# Fitting a nanobody to the helical face of glutaredoxin-5

The surface this nanobody covers is built mostly from helices, with exposed hydrophobic side chains in the middle and loops and charged groups around the edge. It belongs to a fungal mitochondrial protein, monothiol glutaredoxin-5.

Target sequence: MFARAGLRTLLAQRRSLSDEARKLIDDAVNKNTLVVFMKGSPEAPQCGFSRAVCQILEVQGVPREKIMSFNCLEDPELREGIKEYSDWPTIPQVYVKGEFVGGCDIMISMHQSGELEKLLVAEGLAEELPPLAEEK

Starting nanobody: EVQLVESGGGLVQPGGSLRLSCAASDYAANAPMMGWYRQAPGKGREFVAAIFMGYLLIYADSVKGRFTISRDNSKNTVYLQMNSLRAEDTAVYYCAAILDDDEFYYYWGQGTQVTVSS

The predicted pose of the binder on its target:
Amino acid sequence: MFARAGLRTLLAQRRSLSDEARKLIDDAVNKNTLVVFMKGSPEAPQCGFSRAVCQILEVQGVPREKIMSFNCLEDPELREGIKEYSDWPTIPQVYVKGEFVGGCDIMISMHQSGELEKLLVAEGLAEELPPLAEEK
Amino acid sequence: EVQLVESGGGLVQPGGSLRLSCAASDYAANAPMMGWYRQAPGKGREFVAAIFMGYLLIYADSVKGRFTISRDNSKNTVYLQMNSLRAEDTAVYYCAAILDDDEFYYYWGQGTQVTVSS
């Protein structure tokens, strides 16, 4: 269980997003610098796209202990609630400092462009990576 | 249509090497993620390695440094080079194409047996 029992319990009781459920999701994403709603956990992803997001964060140098994750397979109400909250139809979903960053497609795009590194470094989630080593 | 055909499995001694191949139909080759899973007797299917969006290489911790995944786009073929094989690598290896995060969009080959035994 993802030691967020209050959030888990209240969201499990709802079929659509109430003011109370929205506040609990708001609190979770705003009280934690990096939040990932996914299938499984960073230690045991249960979907290929959730695994890819975790791999992107690992490559960027984000320690697993800095990732606050919620396993949407354990909480169907959370799974549907977070989609309504973000107005984004899929899992996984990544939030940084309370702002929705994107799902798997956006994460890989930002990773390739260097925008993800800048965001993570600016928020203290990762250290600036050394320049890509040149091999001849 | 979706087709995935594995080859290259066999019997090998510990420390040996094998190269698995997965030939994919055009539809399967366009999947955002292609890779390899394995299943040992009495265990669930576990992730081994994948290529996401033709770019990001992903490995299970247990195979990092020993296995290399690659792709030949001209042949729609994904490879798994397995070096320094150990007894615990013995399993049926499945090629996978993952088109979406929904389980209904995971496609599997028939599998190829890899046996590491002295």
């Amino acid at each position: 269980m993802f030691a967020r029992a209050g959030l888990r319990t209240l969201l499990a009781q709802r079929r659509s997003l109430s003011d109370e459920a929205r506040k609990l999701i708001d609190d979770a994403v705003n009280k934690n610098t990096l939040v990932v709603f996914m299938k499984g956990s960073p230690e045991a992803p249960q979907c290929g796209f959730s695994r890819a997001v975790c791999q992107i964060l690992e490559v960027q140098g984000v320690p697993r202990e800095k990732i606050m994750s919620f396993n949407c397979l354990e909480d169907p109400e959370l799974r549907e609630g977070i989609k309504e909250y973000s107005d984004w139809p899929t899992i996984p979903q990544v939030y940084v400092k309370g702002e929705f960053v994107g799902g798997c497609d956006i994460m890989i795009s930002m990773h390739q462009s260097g925008e993800l590194e800048k965001l993570l470094v600016a928020e203290g989630l990762a250290e600036e990576l050394p320049p890509l080593a040149e091999e001849k | 249509e979706v087709q995935l055909v594995e080859s290259g499995g066999g019997l090998v001694q510990p420390g040996g090497s094998l190269r698995l191949s997965c030939a994919a139909s055009d539809y399967a080759a366009n999947a955002p993620m292609m890779g390899w899973y394995r299943q040992a007797p009495g265990k669930g299917r576990e992730f081994v390695a994948a290529i996401f969006m033709g770019y990001l290489l992903i490995y299970a911790d247990s195979v990092k440094g020993r296995f290399t995944i690659s792709r030949d786009n001209s042949k729609n073929t994904v490879y798994l080079q397995m070096n320094s094989l150990r007894a615990e690598d013995t399993a049926v290896y499945y090629c996978a194409a993952i088109l979406d995060d929904d389980e209904f969009y995971y496609y599997w080959g028939q599998g190829t047996q890899v046996t590491v035994s002295s």

Numbering runs sequentially along each chain and follows no antibody scheme. At the outset, the binder's CDR1 loop rests on target Gly48 and Phe49, CDR2 spans the helices carrying Ala52 and Ile108, and CDR3 reaches Lys39. Each design is made from the best one so far, called the template. All structures and all gains or losses in binding are computed predictions, unconfirmed by experiment.

## Design 1

The first mutation is isoleucine 58 to leucine, in CDR2, where the isoleucine lies against target Arg51, Ala52 and Gln55. By the model, the result is far less likely to bind, and the starting nanobody remains the template. No reliable pose emerges. The two side chains are isomers, so the difference probably lies in where they branch.

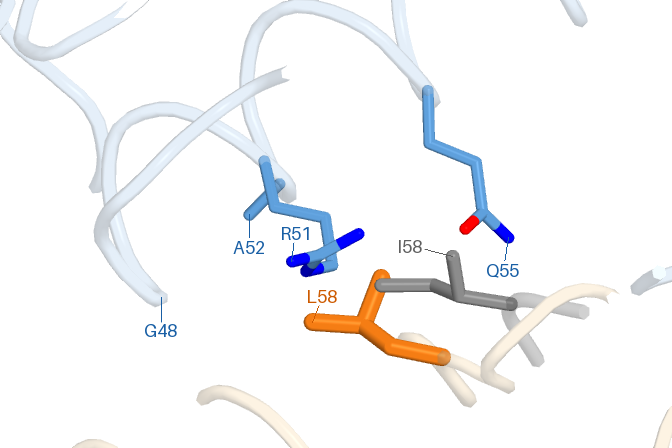
Isoleucine 58 to leucine beside target Arg51, Ala52 and Gln55, with the old side chain gray, the new one orange and target residues blue. Throughout, dashed lines are the polar contacts of just the one model drawn; a bond that most other predictions lack is treated as absent in the text.

## Design 2

CDR2 takes phenylalanine 52 to leucine, methionine 53 to phenylalanine and leucine 56 to phenylalanine, while CDR3 takes aspartate 101 to valine. In the template, Phe52 touches target Phe49, Ala52, Cys104 and Ile108, Met53 grazes Ile108, and Leu56 meets target Gln55, Ile56 and Ile108. Asp101 lies on target Cys47 and Phe49 and holds Lys39 by a salt bridge and a backbone hydrogen bond.

The model finds this combination more likely to bind, and it becomes the template. The pose shifts, with Phe53 now covering target Phe49, Cys104, Asp105 and Ile108. Leu52 keeps target Phe49, Phe56 keeps target Ile56 and Ile108, and Val101 sits on target Phe49 and Thr90. Binder Tyr59, Ile98 and Phe104 gain contacts, while Lys64 loses its salt bridge to target Glu58. Better coverage of the hydrophobic patch is a plausible reason, though no single mutation can be credited.

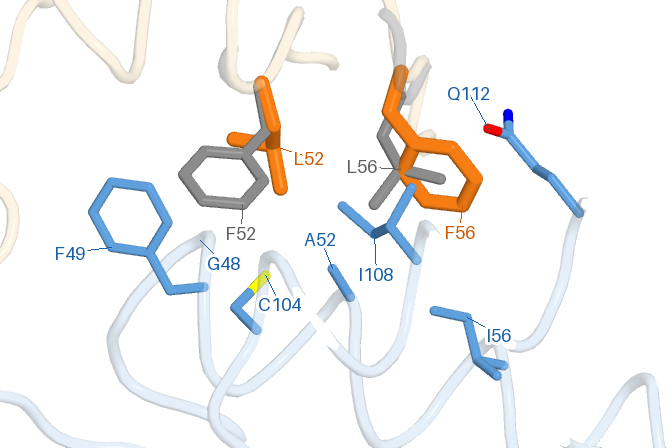
Leucine 56 to phenylalanine and phenylalanine 52 to leucine near target Phe49, Ile56 and Ile108, with the old binder laid onto the new pose.

## Design 3

This design combines isoleucine 58 to tyrosine and tyrosine 59 to glutamine in CDR2 with glutamate 103 to alanine and tyrosine 106 to isoleucine in CDR3. Ile58 contacts target Gly48, Arg51, Ala52 and Gln55, and Tyr59 has a backbone hydrogen bond with that glutamine. Glu103 brushes target Lys39, and Tyr106 bonds to the backbone of target Gly48.

Predicted binding becomes far less likely, with no dependable pose. A bulky ring at 58 may crowd the helix, but the other mutations could also contribute.

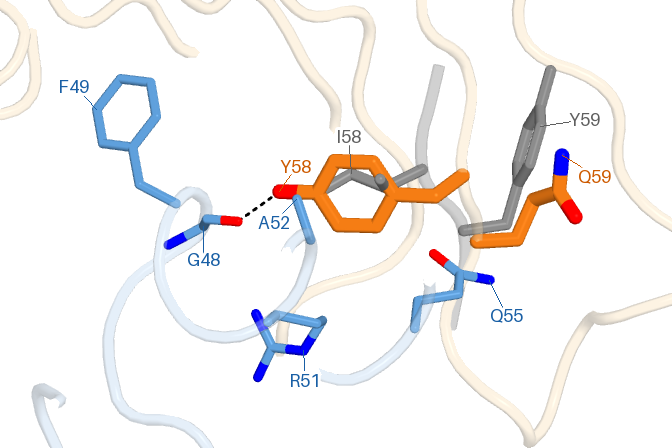
Isoleucine 58 to tyrosine and tyrosine 59 to glutamine, with target Gly48, Arg51, Ala52 and Gln55.

## Design 4

Isoleucine 58 to histidine alone alters the side chain facing target Gly48, Arg51, Ala52 and Gln55. The model rates it much less likely to bind and cannot place it with confidence. A flat, polar ring presumably substitutes poorly for a compact hydrocarbon against the small glycine and alanine.

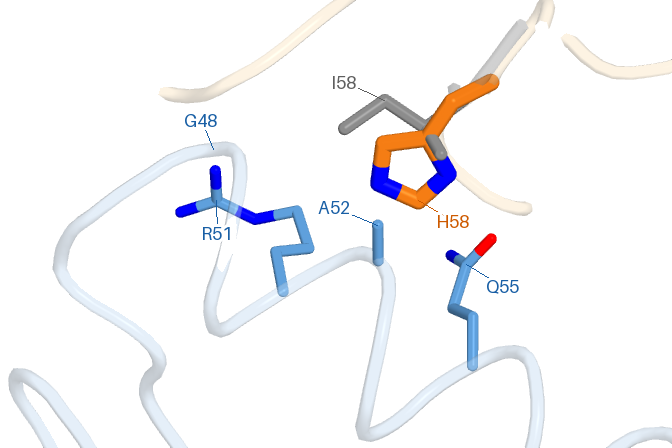
Isoleucine 58 to histidine, facing target Gly48, Arg51, Ala52 and Gln55.

## Design 5

Leucine 52 to glutamine in CDR2 is paired with isoleucine 98 to leucine in CDR3. Both old residues lean on target Phe49. Binding is far less likely by the model, and the pose is uncertain. Putting an amide against the aromatic ring may cost hydration without repaying it in hydrogen bonds, although the altered branching at 98 could matter too.

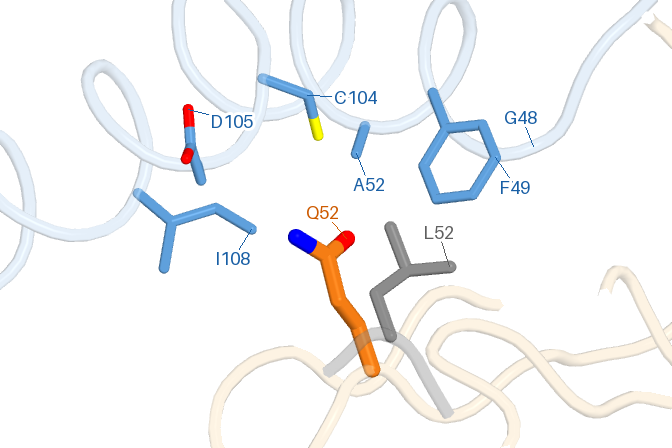
Leucine 52 to glutamine near target Phe49, Ala52 and Ile108, with the variant laid onto the template's pose.

## Design 6

Isoleucine 58 to leucine returns, now on the design 2 template, where the isoleucine touches target Gly48, Arg51, Ala52 and Gln55. The variant is predicted to be less likely to bind. Leucine keeps the other contacts but loses Gly48, and a new backbone hydrogen bond between binder Glu103 and target Lys39 does not make up the difference. Isoleucine's shape seems to fit this helix more closely.

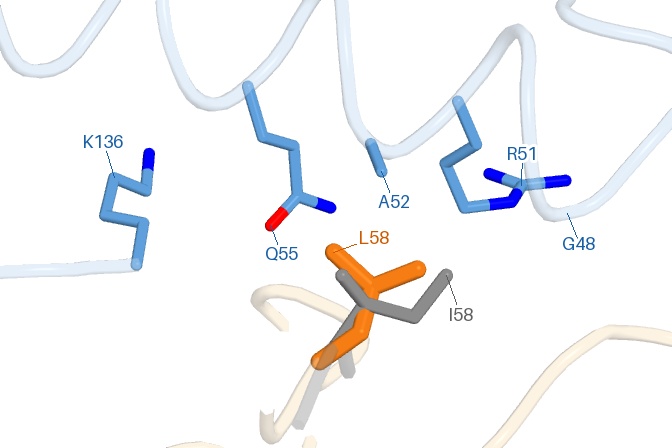
Isoleucine 58 to leucine, with target Gly48, Arg51, Ala52 and Gln55.

## Design 7

The mutations are leucine 52 to phenylalanine, phenylalanine 53 to asparagine, phenylalanine 104 to aspartate and tyrosine 106 to proline. In CDR2, Leu52 touches target Phe49, and Phe53 covers target Phe49, Cys104, Asp105 and Ile108. In CDR3, Phe104 rests on target Lys39, and Tyr106 bonds to the backbone of target Gly48.

Together they make binding less likely in the model. Phe52 reaches target Gly48, Phe49, Ala52 and Ile108, Asn53 hydrogen-bonds to target Asp105, and Asp104 forms salt bridges with target Lys39 and Arg79. Pro106 makes no lasting contact. Losing the ring at 53, or constraining CDR3 with proline, may outweigh the new interactions.

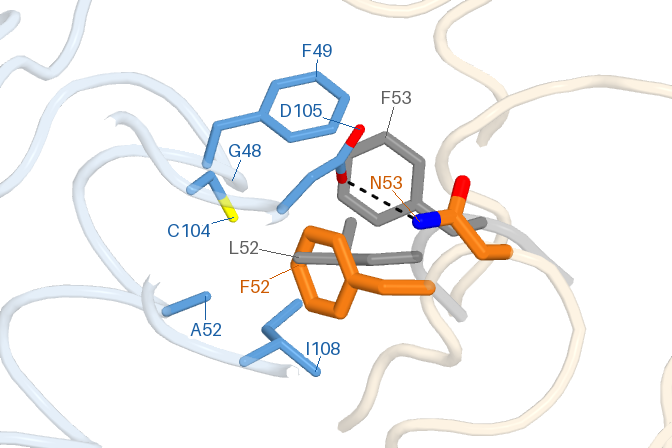
Leucine 52 to phenylalanine and phenylalanine 53 to asparagine, with target Phe49, Cys104, Asp105 and Ile108.

## Design 8

Two CDR2 neighbours change, isoleucine 58 to valine and tyrosine 59 to asparagine. The isoleucine lies along the target helix from Gly48 to Gln55, and the tyrosine shares a backbone hydrogen bond with Gln55. The modelled chance of binding falls sharply, and no convincing pose is found. Valine keeps isoleucine's branching but is one carbon smaller and may underfill the site, though its effect cannot be separated from the asparagine's.

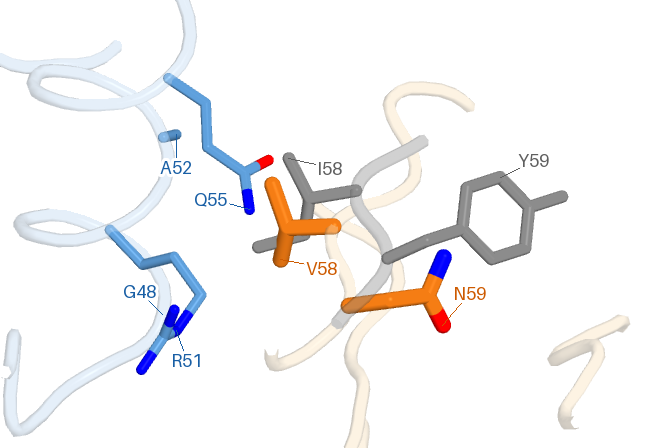
Isoleucine 58 to valine and tyrosine 59 to asparagine, beside target Arg51, Ala52 and Gln55.

## Design 9

Phenylalanine 56 to histidine comes with isoleucine 58 to threonine. The binder's phenylalanine sits on target Ile56 and Ile108, and its isoleucine on target Gly48, Arg51, Ala52 and Gln55. This pair is far less likely to bind, according to the model, which settles on no clear pose. Both replacements roughly preserve shape while adding polarity, which suggests that this stretch of CDR2 depends on hydrophobic contact.

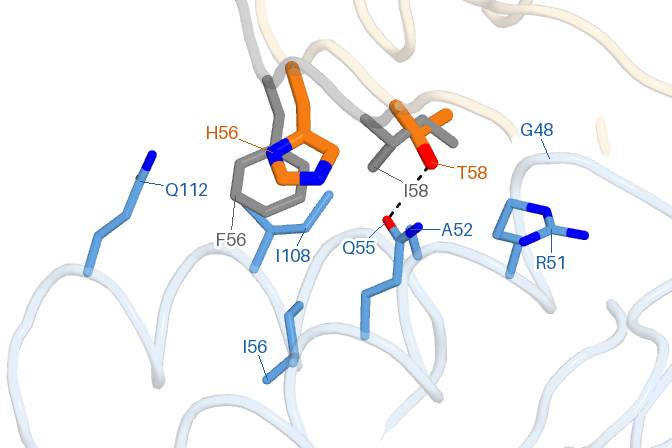
Phenylalanine 56 to histidine and isoleucine 58 to threonine, with target Ala52, Gln55, Ile56 and Ile108.

## Design 10

CDR3 receives isoleucine 98 to valine and phenylalanine 104 to lysine, at residues touching target Phe49 and Lys39 respectively. The model finds binding about as likely as before, so design 2 stays the template.

Neither new side chain holds a steady contact. Binder Met33, Phe53 and Tyr59 let go of target Gly48, Cys104 and Gln55 respectively. In exchange, binder Leu57 and Asp102 gain backbone hydrogen bonds with target Gln55 and Lys39, and Glu103 meets target Cys47. The gains and losses appear to cancel.

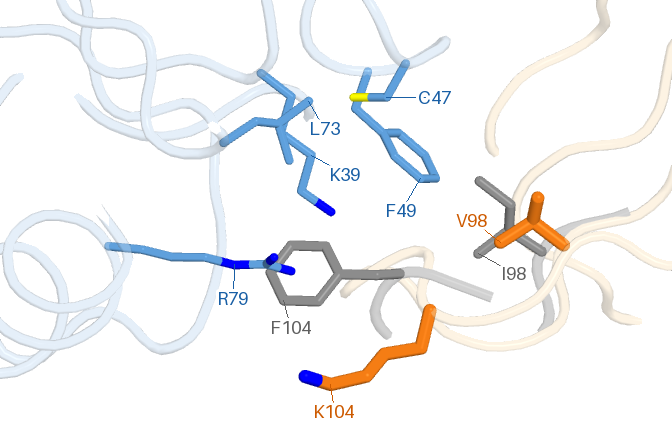
Phenylalanine 104 to lysine and isoleucine 98 to valine, near target Lys39, Phe49 and Arg79.

## Design 11

Phenylalanine 53 to asparagine is now made alone, replacing the ring that spans target Phe49, Cys104, Asp105 and Ile108. The computed result is a nanobody much less likely to bind, without a trustworthy pose. The ring probably anchors CDR2 across two helices. Design 7 keeps a pose with the same asparagine, perhaps because its Phe52 or Asp104 partly compensates.

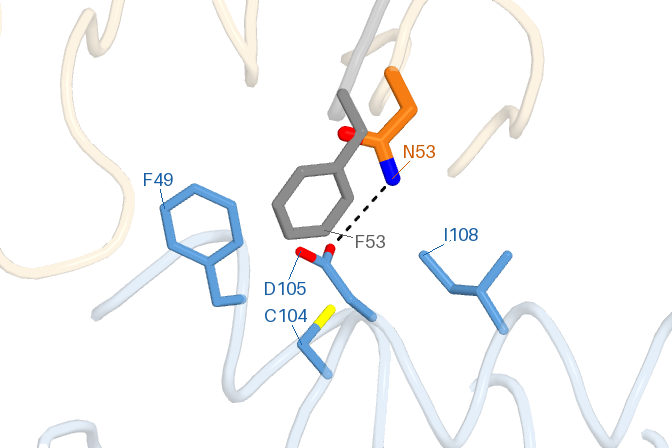
Phenylalanine 53 to asparagine, with target Phe49, Cys104, Asp105 and Ile108.

## Design 12

In CDR1, methionine 33 to valine changes a residue that lies against target Gly48 and Phe49. The model judges binding far less likely and gives no firm placement. A short, branched valine may be unable to reach where the flexible methionine does.

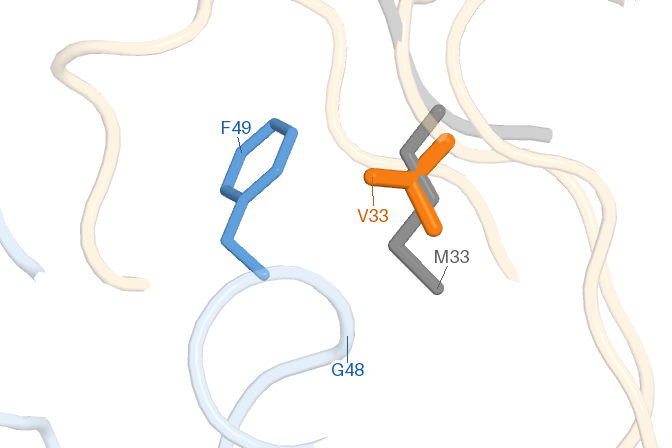
Methionine 33 to valine, beside target Gly48 and Phe49.

## Design 13

Proline 32 to lysine in CDR1 accompanies isoleucine 98 to valine in CDR3. Both old residues contact target Phe49. By the model this design is more likely to bind, and both mutations pass into the template.

Lys32 and Val98 still touch that ring, the lysine presumably through its hydrocarbon stem. Binder Asp102 gains a salt bridge with target Arg79 and a hydrogen bond to the backbone of Ile91, while binder Met33 and Phe104 leave target Gly48 and Lys39. Repacking around Phe49 may let CDR3 settle differently, but neither mutation is tested alone.

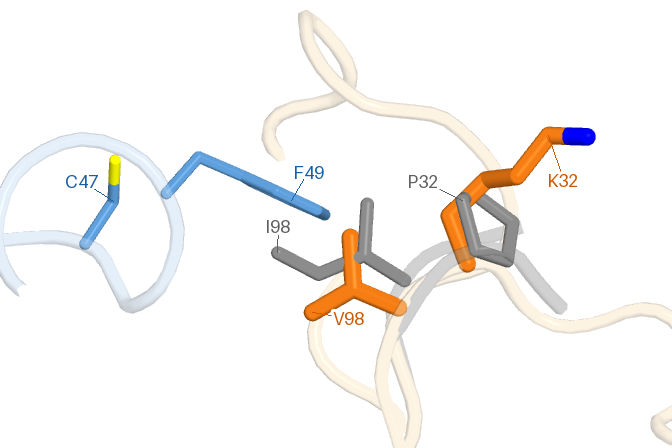
Isoleucine 98 to valine and proline 32 to lysine, with target Cys47 and Phe49.

## Design 14

Aspartate 102 to asparagine swaps a CDR3 carboxylate for an amide of similar size. The aspartate pairs with target Lys39, Arg79 and Lys83, touches Thr90 and bonds to the backbone of Ile91. Binding is predicted to become less likely. Asn102 keeps target Thr90 and hydrogen-bonds to Lys83 and the backbone of Pro89, but the salt bridges are gone. Charge therefore seems to be what this basic cluster rewards.

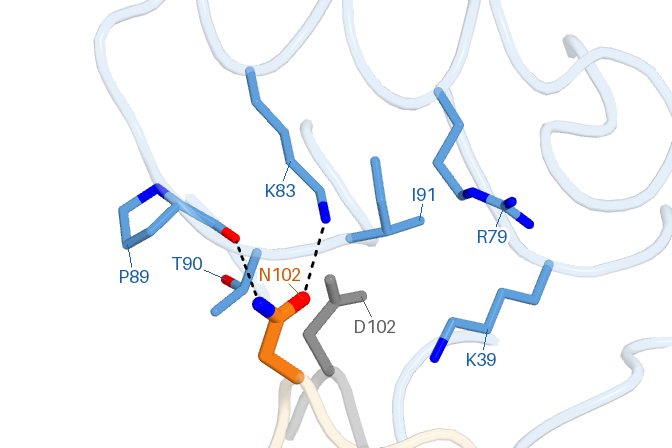
Aspartate 102 to asparagine, among target Lys39, Arg79, Lys83 and Thr90.

## Design 15

The sole mutation is phenylalanine 104 to aspartate, in CDR3, where the ring now rests on target Arg79. The model makes this design more likely to bind, and it takes over as the template. Asp104 forms salt bridges with target Lys39 and Arg79, and binder Asp102 and Glu103 gain backbone hydrogen bonds with that lysine. A carboxylate apparently suits these positive neighbours better than a ring. In design 7, the accompanying mutations may have masked this benefit.

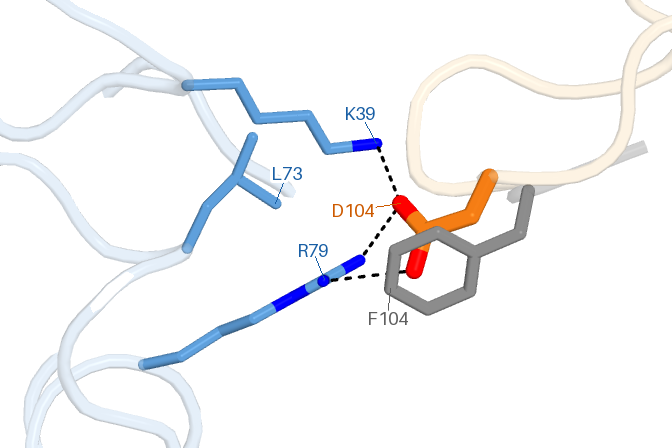
Phenylalanine 104 to aspartate, with target Lys39, Leu73 and Arg79.

## Design 16

Glutamate 103 to serine and tyrosine 106 to alanine shorten two CDR3 side chains. Glu103 has a backbone hydrogen bond with target Lys39, and Tyr106 now skims target Gln46, Cys47 and Gly48. The predicted likelihood of binding is essentially unchanged, and the template is kept. Ser103 preserves the backbone bond, while Ala106 has no stable contact. Neither original side chain seems to contribute much in this pose.

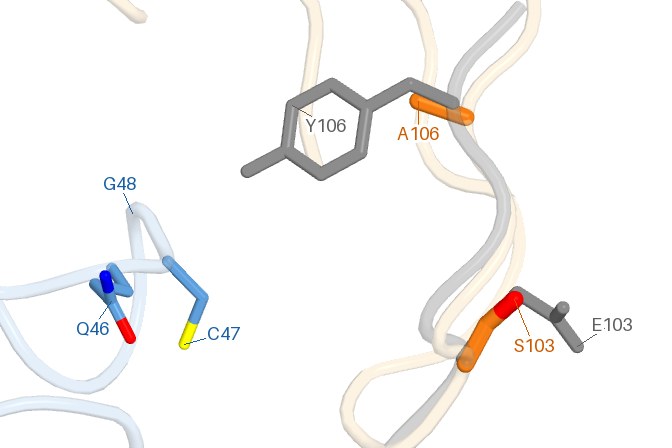
Glutamate 103 to serine and tyrosine 106 to alanine, with target Gln46, Cys47 and Gly48.

## Design 17

Isoleucine 58 to arginine revisits the CDR2 contact with target Gly48, Arg51, Ala52 and Gln55. In the model, the nanobody becomes far less likely to bind and has no well-defined pose. A long, charged side chain probably cannot reproduce isoleucine's close fit, and target Arg51 may repel it as well.

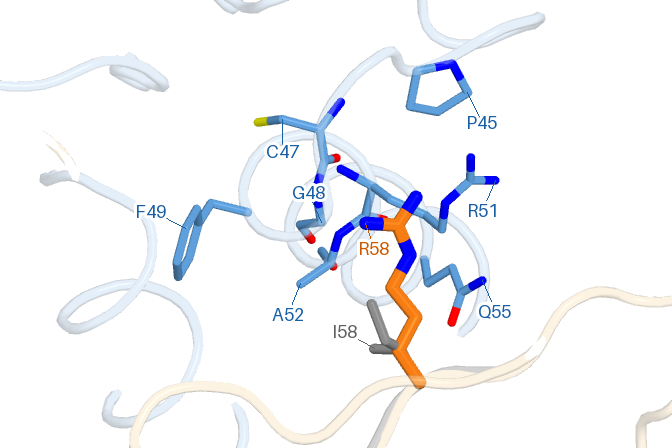
Isoleucine 58 to arginine near target Gly48, Arg51, Ala52 and Gln55, with the variant laid onto the template's pose.

## Design 18

CDR2 takes tyrosine 55 to leucine and tyrosine 59 to arginine, and CDR3 takes aspartate 104 to serine and tyrosine 106 to valine. Tyr55 lies on target Ile108, and Tyr59 has its backbone bond with target Gln55. Asp104 bridges target Lys39 and Arg79, while Tyr106 lightly contacts target Gln46 through Gly48.

This design is less likely to bind, by the model, and is set aside. Leu55 only grazes target Ile108 and Gln112, Arg59 hardly reaches target Gln55, and Ser104 and Val106 have no persistent partners. Binder Leu52 trades target Gly48 for Ile108, and Leu57 gains a backbone bond with target Gln55. Asp102 loses target Thr90 and its backbone bond with Arg79. The missing salt bridges at 104 are a likely cause, though not an isolated one.

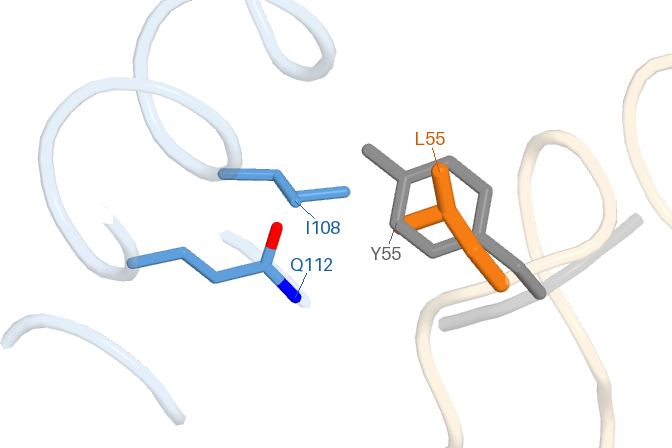
Tyrosine 55 to leucine, beside target Ile108 and Gln112.

## What this target wants from a binder

The best design overall is design 15, which the model finds far more likely to bind than the starting nanobody, with a confidently predicted interface. It carries Leu52, Phe53, Phe56 and Val101 from design 2, Lys32 and Val98 from design 13, and its own Asp104.

Final sequence: EVQLVESGGGLVQPGGSLRLSCAASDYAANAKMMGWYRQAPGKGREFVAAILFGYFLIYADSVKGRFTISRDNSKNTVYLQMNSLRAEDTAVYYCAAVLDVDEDYYYWGQGTQVTVSS

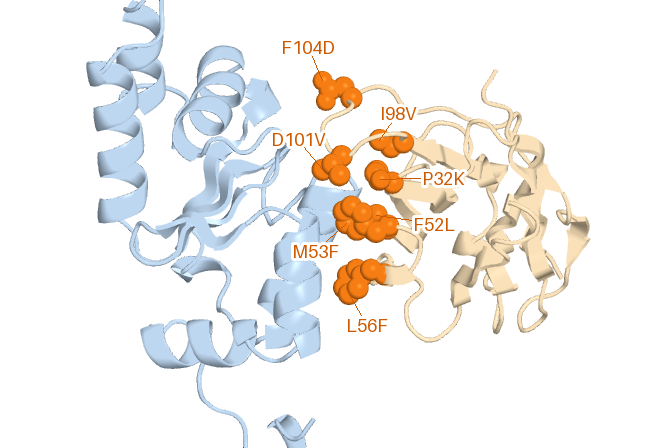
The whole final complex, with the target pale blue, the binder pale orange and the side chains that differ from the start as orange spheres.

The predictions favor hydrophobic cover over the middle of the site. Binder Lys32, Met33, Leu52, Phe53 and Val101 surround target Phe49, and the aromatic Phe53, Tyr55 and Phe56 gather on target Ile108. Single mutations support a large ring at 53 and a long nonpolar side chain at 33, while the evidence for the others comes from combinations. At binder position 58, isoleucine is preferred: every design that replaces it fares worse, even with leucine.

At the basic edge formed by target Lys39, Arg79 and Lys83, the predictions favor aspartates at binder positions 102 and 104. Positions 103 and 106 tolerate smaller side chains in the final pose. The changes to avoid, by the model, are reshaping Ile58, shortening Met33, making the hydrophobic CDR2 contacts polar and removing the charge from either of those aspartates.